# Redesigning a minibinder against a TetR family regulator

The target is a Lachnospiraceae protein containing a Firmicutes-type TetR transcriptional regulator C-terminal domain.

Target sequence: MATGLLSGFDRAEDKCFDNIDTGNTDEIWNISSDAIREFIHYIYMHFDIFKLIICCSDGTEYNNYIDRIVERELNSMYRMYEALDEKGISYNRVAKNELHMIIHAYYACIFETVLHDFSKETALDSVQSLSSFFTAGWRKLLQI

Starting minibinder, 76 residues: SMALEELLKHPDLEAMSREELEDRLEDLAVYADQAKDLIFFFANGIGDEEAVERMREILSALEERMEETAEEIEKQ

Predicted structure:
Amino acid sequence: MATGLLSGFDRAEDKCFDNIDTGNTDEIWNISSDAIREFIHYIYMHFDIFKLIICCSDGTEYNNYIDRIVERELNSMYRMYEALDEKGISYNRVAKNELHMIIHAYYACIFETVLHDFSKETALDSVQSLSSFFTAGWRKLLQI
Amino acid sequence: SMALEELLKHPDLEAMSREELEDRLEDLAVYADQAKDLIFFFANGIGDEEAVERMREILSALEERMEETAEEIEKQ
């Protein structure tokens, strides 16, 4: 399960860069949305153990999980900036501290589905809405 | 299936029927497989060694419960 999920994230990132290389920046938001849906499916296949790990820590450990995800997402964002620069595509750079805050908020919302025992169906619906909300914000900030 | 927290408890295995013991073993095995998969995810996806350590402790507890349950099945 985990190897399939992680390989899927790698393919999604590759697809995003392929779309930037051909000038199709709109598709990256659909690819990102699909990847998060797959992550929700994975979480719910392992729900009780996943919750035990993220719920039964002090608040410091909870934030550590999200911060590690944010570091990986920041690296991906900077690789996206490099790709956009190389293709000459116009965009607005968002400051690193603002990227951190927004990405952190996004994943904190995702983890709420687990912490509050959402059914898988409710989690998928909520994350669909969450993805739409954050995509609109990213489009406004990044201008792509 | 039984909640993970209840499966980690140490029940009176001698009071359980063979069918109950077999169901318990199956439930424990499912959680053990999930724990192994999450260890891989946190080690290779997130890179969180502290989470990996905590999950290894959970896996060890699950495996101990499985061993105890399997031994009781063999007695019966």
């Amino acid at each position: 399960m985990a190897t399939g999920l992680l390989s899927g994230f790698d393919r999604a990132e590759d697809k995003c860069f392929d779309n930037i290389d051909t000038g199709n920046t709109d598709e990256i938001w659909n690819i990102s949305s699909d990847a998060i849906r797959e992550f929700i499916h994975y979480i719910y296949m392992h729900f009780d153990i996943f919750k035990l790990i993220i719920c039964c820590s002090d608040g410091t450990e909870y934030n550590n999980y999200i911060d590690r995800i944010v570091e990986r997402e920041l690296n991906s964002m900077y690789r996206m900036y490099e790709a956009l620069d190389e293709k000459g595509i116009s965009y607005n750079r968002v400051a690193k501290n603002e990227l951190h805050m927004i990405i952190h908020a996004y994943y904190a919302c995702i983890f709420e589905t687990v912490l509050h025992d959402f059914s898988k169906e409710t989690a998928l619906d909520s994350v669909q809405s969450l993805s739409s909300f954050f995509t609109a914000g990213w489009r406004k900030l990044l201008q792509i | 299936s039984m909640a993970l927290e209840e499966l980690l408890k140490h029940p009176d295995l001698e009071a359980m029927s063979r069918e109950e013991l077999e169901d318990r073993l199956e439930d424990l095995a499912v959680y053990a497989d999930q724990a192994k998969d999450l260890i891989f995810f946190f080690a290779n996806g997130i890179g969180d060694e502290e989470a990996v350590e905590r999950m290894r402790e959970i896996l060890s507890a699950l495996e101990e419960r499985m061993e105890e349950t399997a031994e009781e099945i063999e007695k019966q």

The site is mostly helical, combining hydrophobic target residues such as Leu6, Ile49, Phe50 and Ile53 with polar ones such as His46 and Glu61. The binder meets it mainly through helix 2, assisted by helix 3.

Every structure and binding outcome here is predicted by computation, not measured. Each design mutates the best sequence so far, called the incumbent, and its mutations are kept only if it takes over that role.

## 1. D48S/R54K/M55A

Binder loop residue Asp48 touches target Tyr65 and forms a salt bridge with Arg68. On helix 3, Arg54 and Met55 rest against target Ile53, and the arginine also makes polar contacts with that residue's backbone and target Ser57, Glu61 and Tyr65.

Computed binding goes up, and this design becomes the incumbent. Ser48 hydrogen-bonds to target Glu61, Lys54 stays against target Ile53, and Ala55 hardly reaches it. Binder Phe42 gains contact with target Ile53 and Ile54, and binder Ile46 a backbone hydrogen bond to target Tyr65, while binder Asp37 loses target Met1 and Ala2. Smaller side chains may let the helices settle differently, but no mutation can be credited individually.

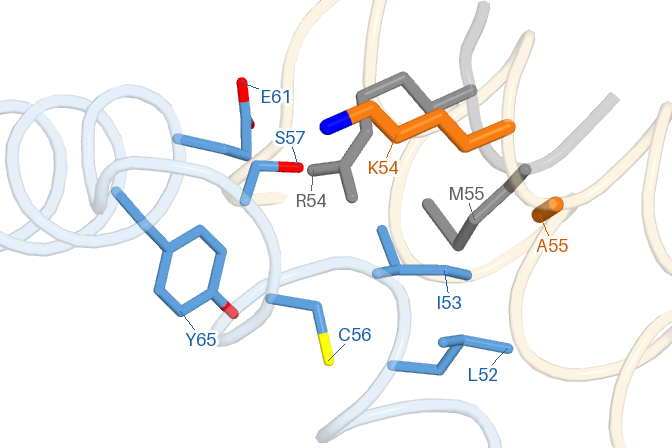
R54K/M55A near target Ile53, Glu61 and Tyr65, with old side chains gray, new ones orange and target residues blue. The close-ups each come from a single predicted structure, whose polar contacts are dashed; a bond that most other predictions lack is treated as absent in the text.

## 2. A35S/F42L/A55R

Binder Ala35 and Ala55 graze target Ile49 and Ile53, respectively, while Phe42, on helix 2, nestles among target Phe50, Ile53, Ile54 and Tyr65.

The calculation strongly disfavors this design and finds no reliable binding arrangement. Losing the aromatic ring is one plausible cause, and crowding by Arg55 another.

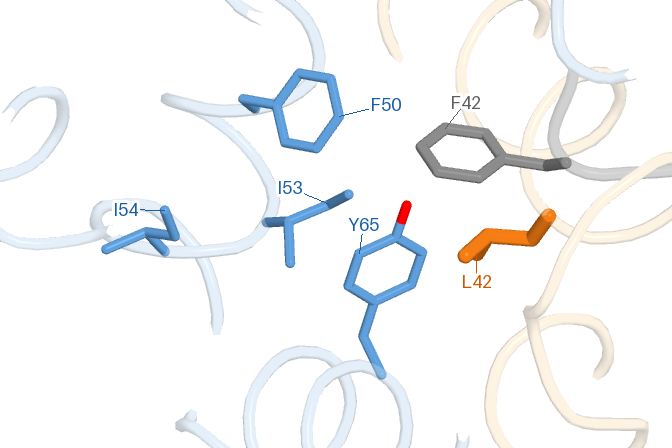
F42L beside target Phe50, Ile53, Ile54 and Tyr65.

## 3. L38F/F41I/I58R

On binder helix 2, Leu38 sits among target Tyr42, His46, Ile49 and Phe50, and Phe41 meets target Phe39 and Tyr42. Ile58, on helix 3, covers target Ile49, Leu52 and Ile53.

Computed binding drops sharply, leaving the binder's placement uncertain. Reshaping several fitted hydrophobic side chains at once probably spoils their match to the surface.

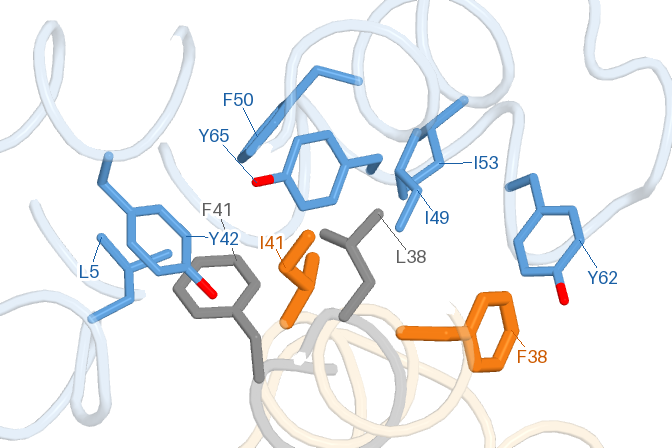
L38F/F41I near target Tyr42, Ile49 and Phe50.

## 4. F42E/I46L/A55D

Binder Phe42 occupies the patch around target Phe50 and Ile53, with Ala55 at its edge. Ile46, ending helix 2, contacts target Leu6, Tyr65, Ile69 and Arg72.

The modelled interface deteriorates severely, and no dependable complex emerges. Carboxylates are costly to strip of water, so Glu42 and Asp55 likely suit this nonpolar patch poorly.

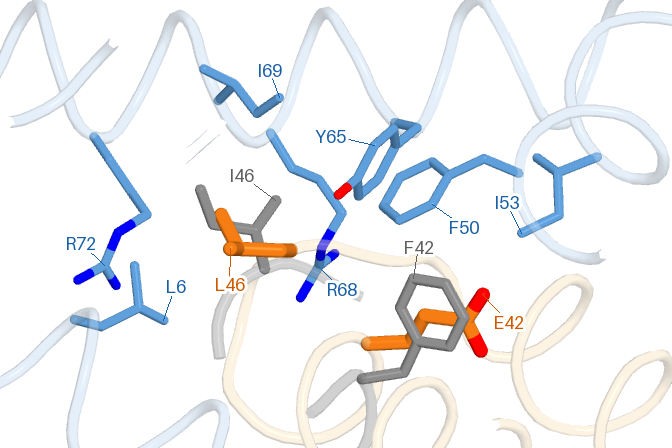
F42E/I46L near target Phe50, Ile53, Tyr65 and Ile69.

## 5. F41I/I46Q/A51P

Binder Phe41 leans on target Phe39 and Tyr42, and Ile46 on the surface around target Tyr65. Ala51, on helix 3, just reaches target Ile53 and Glu61.

This combination is heavily disfavored, with no trustworthy placement in the calculation. Lost hydrophobic packing could be responsible, as could proline disturbing the helix.

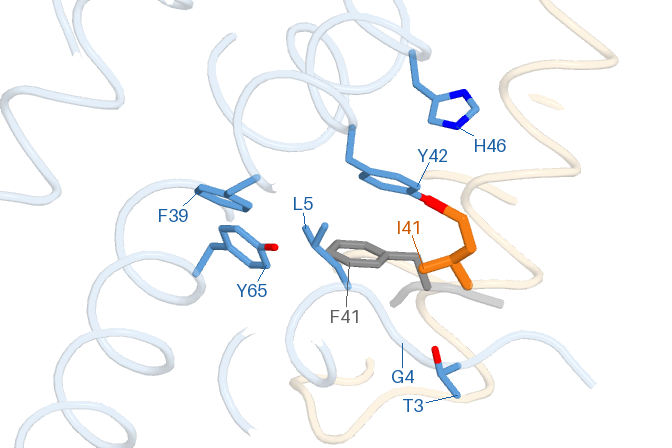
F41I near target Leu5, Phe39 and Tyr42.

## 6. D37F

Asp37, on binder helix 2, touches and hydrogen-bonds to target His46, while its backbone bonds to target Tyr42.

Computed binding falls steeply, and the binder has no convincing position. Phenylalanine cannot form the side-chain hydrogen bond, which suggests that a compact polar group matters here.

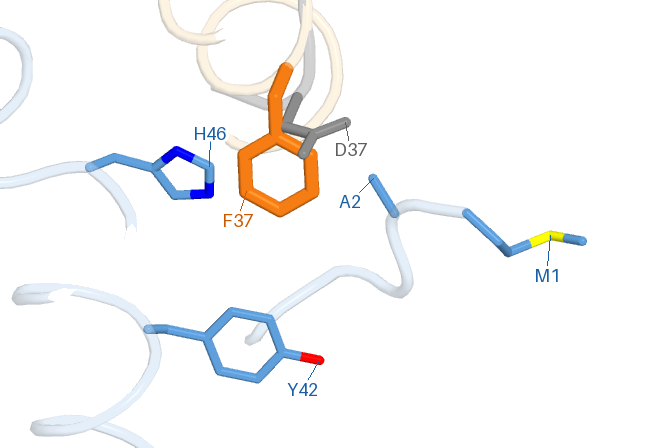
D37F beside target Met1, Ala2, Tyr42 and His46.

## 7. L38R

Binder Leu38 fills the space between target Tyr42, His46, Ile49 and Phe50.

The calculation strongly disfavors arginine and cannot settle on a complex. A long, charged side chain probably finds neither room nor a compensating charge in this largely hydrophobic pocket.

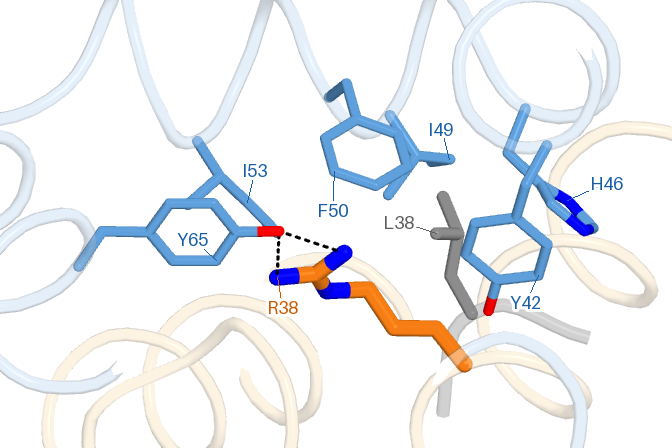
L38R among target Tyr42, His46, Ile49 and Phe50.

## 8. D37Y/E50R/L62N

Binder Asp37 hydrogen-bonds to target His46 and Tyr42. On helix 3, Glu50 lies near the like-charged target Glu61, and Leu62 skims target Ile49.

The modelled interface deteriorates greatly. Tyr37 touches target His46 without either hydrogen bond, Arg50 meets target Glu61, and Asn62 has no consistent partner. Binder Leu4 also loses target Asp48. Together with D37F, this points toward the loss of aspartate, although the other mutations may contribute.

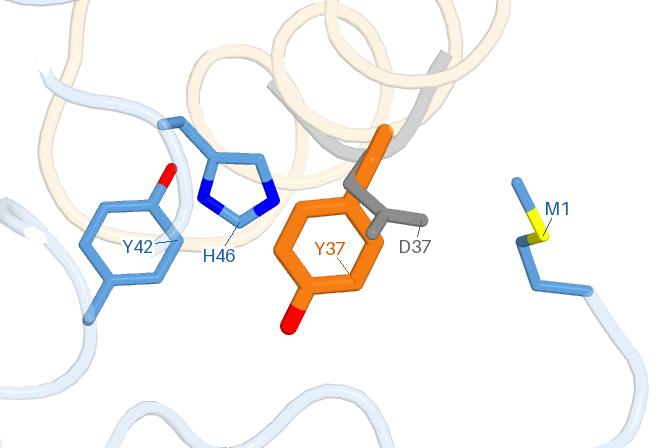
D37Y beside target Met1, Tyr42 and His46.

## 9. L38H

Binder Leu38 presents a branched hydrocarbon to the pocket lined by target Ile49 and Phe50.

With histidine, computed binding goes far down and the docking becomes unreliable. Histidine is usually neutral, so polarity or shape, even without a full charge, seems enough to upset this pocket.

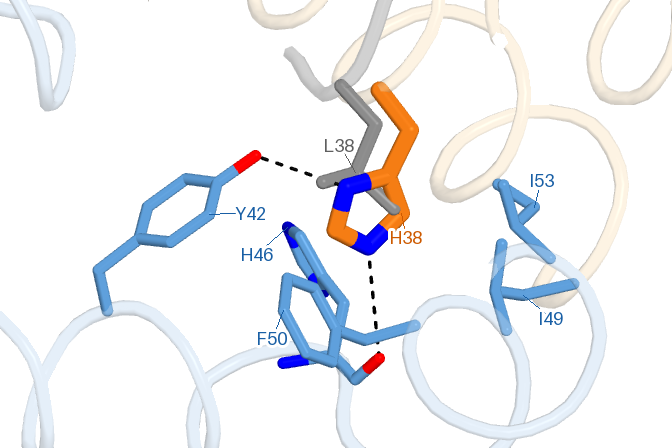
L38H among target Tyr42, His46, Ile49 and Phe50.

## 10. Q34Y

Gln34, on binder helix 2, hydrogen-bonds to the backbone of target Met45 and touches target His46.

Computed binding is essentially unchanged, so the incumbent stays. Tyr34 lies against target Met1, Met45 and His46. Binder Asp37 regains target Met1 and Ala2, while binder Phe42 loses target Ile54 and Tyr65. The gains and losses may cancel.

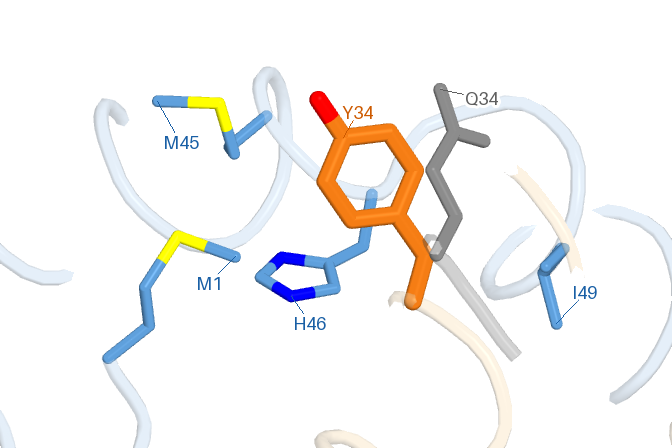
Q34Y near target Met1, Met45 and His46.

## 11. I58F

Binder Ile58 rests on target Ile49, Leu52 and Ile53.

The mutation is disfavored by the calculation. Phe58 keeps target Leu52 and Ile53 but loses Ile49, suggesting that a flat ring follows this surface less well than a branched chain.

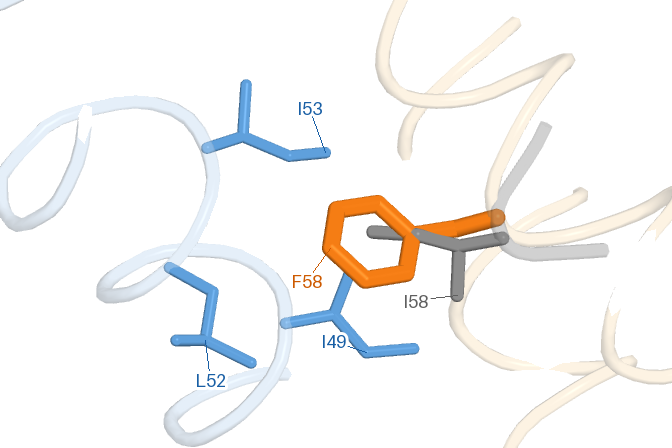
I58F against target Ile49, Leu52 and Ile53.

## 12. F42G

The ring of binder Phe42 spans target Phe50, Ile53, Ile54 and Tyr65.

Computed binding plunges, and no credible arrangement remains. Glycine removes the side chain and tends to destabilize helices, and either effect could explain the result.

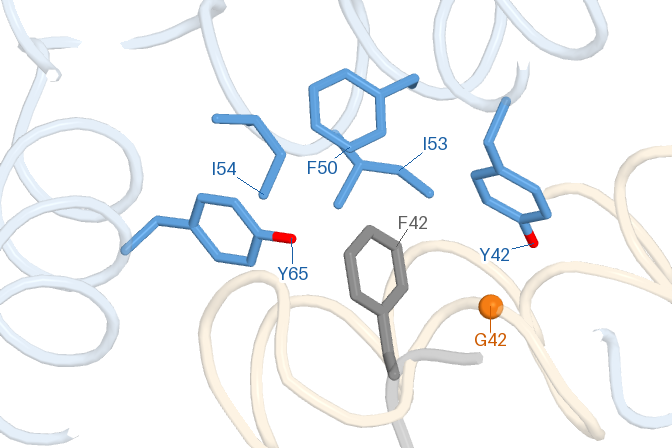
F42G, laid onto the earlier design's pose, near target Phe50, Ile53 and Tyr65.

## 13. G45V

Gly45, late in binder helix 2, makes only glancing contact with target Leu6.

The modelled interface improves, making this the new incumbent. Val45 now packs against target Leu6. Binder Asp37 recovers target Met1 and Ala2 but loses its backbone bond to target Tyr42, and binder Phe42 gives up target Ile54 and Tyr65. The likely benefit is hydrophobic contact where glycine leaves a gap.

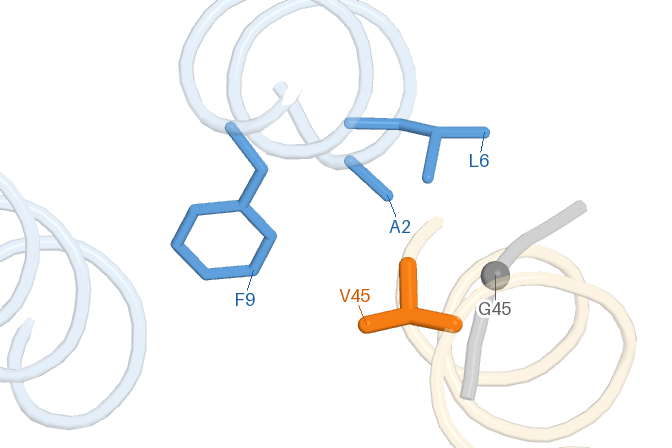
G45V near target Ala2, Leu6 and Phe9.

## 14. D33S/F40H/K54Q

On binder helix 2, Asp33 has no lasting target contact, and Phe40 covers target Ala2 and Thr3. Binder Lys54 runs along target Ile53, Cys56 and Ser57 and forms a salt bridge with Glu61.

Computed binding goes down. Ser33 remains unengaged, His40 touches only target Ala2, and Gln54 hydrogen-bonds to target Tyr65. Binder Asp37 loses hydrogen bonds to target Ala2 and Tyr42, and binder Phe41 loses target Phe50. The missing salt bridge and thinner packing may both contribute.

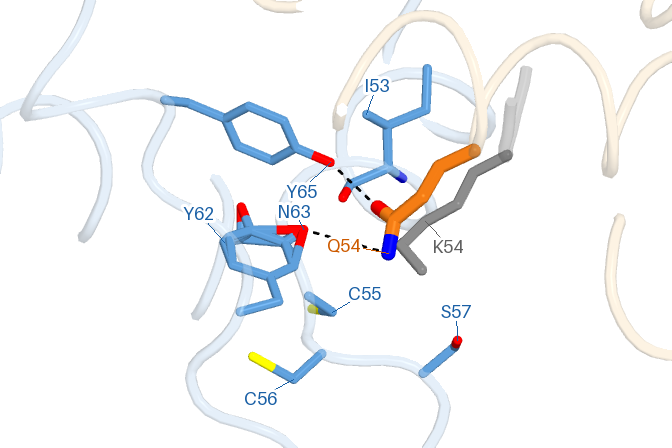
K54Q near target Ile53, Cys56, Ser57 and Tyr65.

## 15. F40M/F41Y/F42R

These neighboring binder phenylalanines cover different patches: Phe40 meets target Ala2 and Thr3; Phe41, target Leu5, Phe39, Tyr42 and Phe50; and Phe42, target Phe50 and Ile53.

The design is strongly disfavored, and the calculation cannot place it with confidence. Burying a hydroxyl at binder position 41 and a charge at 42 is probably costly.

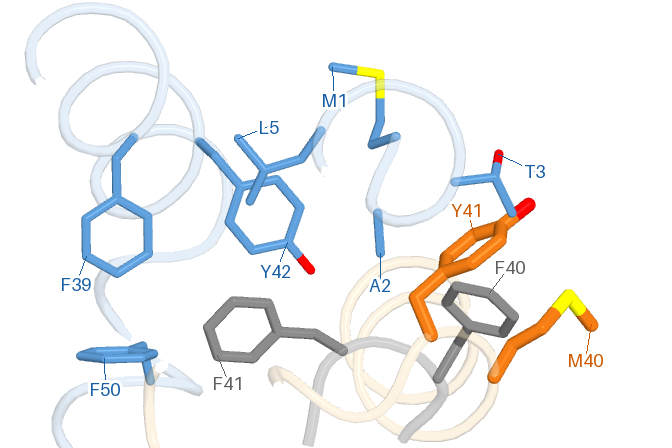
F40M/F41Y, laid onto the earlier design's pose, near target Ala2, Phe39 and Tyr42.

## 16. V45M

Binder Val45 sits against target Leu6.

Computed binding holds about level, and valine stays. Methionine reaches target Leu5 and Phe9 as well as Leu6, but the cost of ordering its flexible chain may offset the added contact.

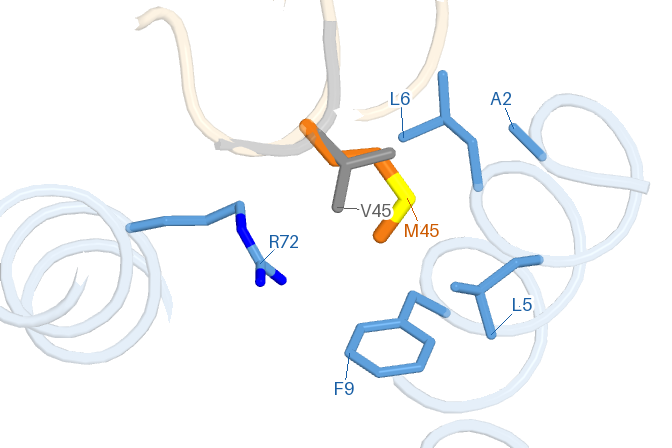
V45M near target Leu5, Leu6 and Phe9.

## 17. F40I

Binder Phe40 lies over target Ala2 and Thr3.

The calculation shows no clear preference, so the incumbent remains. Ile40 keeps only target Ala2, and binder Asp37 loses its packing against target His46. An aromatic ring appears dispensable here.

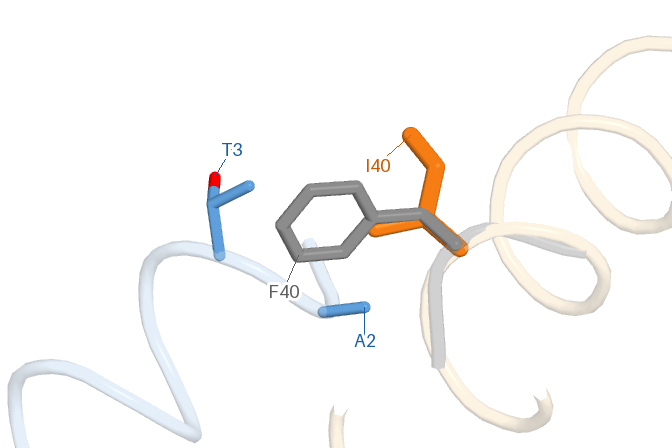
F40I beside target Ala2 and Thr3.

## 18. A55F

Binder Ala55 only brushes target Ile53.

The modelled interface deteriorates sharply. Phe55 contacts target Ile49 and Ile53, but binder Phe41 loses target Phe50, and binder Lys54 loses target Cys56 and Ser57. The ring may act as a wedge, making its own contacts at the expense of others.

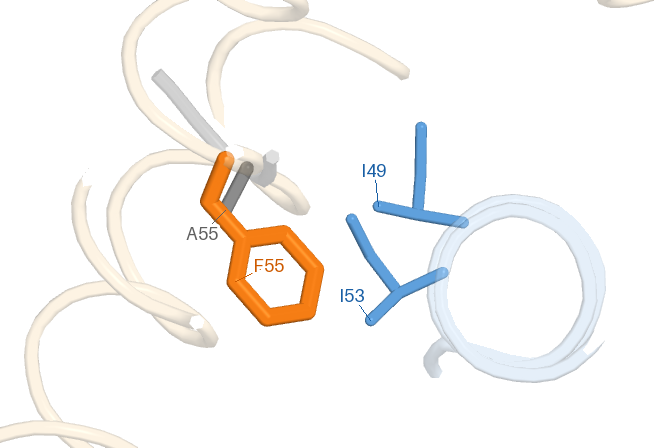
A55F against target Ile49 and Ile53.

## What this target wants from a binder

The best design overall is design 13, which carries G45V/D48S/R54K/M55A. The calculation favors it over the start and predicts its interface confidently.

Final sequence: SMALEELLKHPDLEAMSREELEDRLEDLAVYADQAKDLIFFFANVIGSEEAVEKAREILSALEERMEETAEEIEKQ

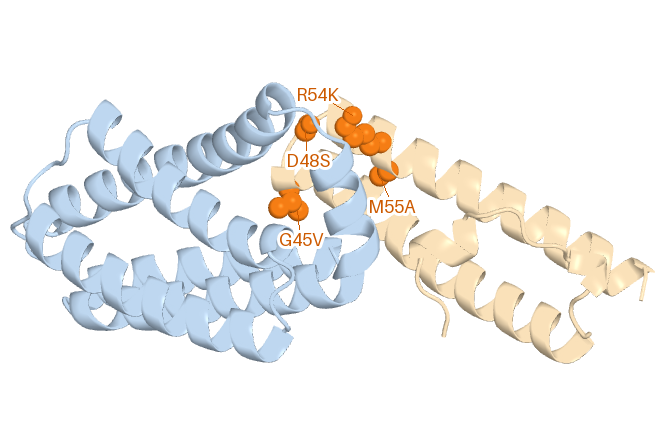
The final complex, with the target pale blue, the binder pale orange and the G45V/D48S/R54K/M55A side chains as orange spheres.

The predictions favor a hydrophobic core on binder helix 2, with Leu38, Phe41 and Phe42 covering the surface around target Tyr42, Phe50 and Ile53. The case for Phe41 is less direct, since it is only mutated in combinations. Beside this core, they favor the compact, polar Asp37 for hydrogen bonding to target His46, and valine or methionine at position 45 against target Leu6.

On helix 3, the preferred pattern is a branched Ile58, a small Ala55, and Lys54 paired with target Glu61, although the benefits of Lys54, Ala55 and the loop's Ser48 cannot be separated. Binder positions 34 and 40 are more forgiving, accepting tyrosine and isoleucine respectively.

The calculations argue against polar or charged residues in the core, glycine at 42, and aromatic rings at 37, 55 or 58. Extra contact alone does not guarantee higher computed binding, so judge each new side chain by what happens across the whole interface.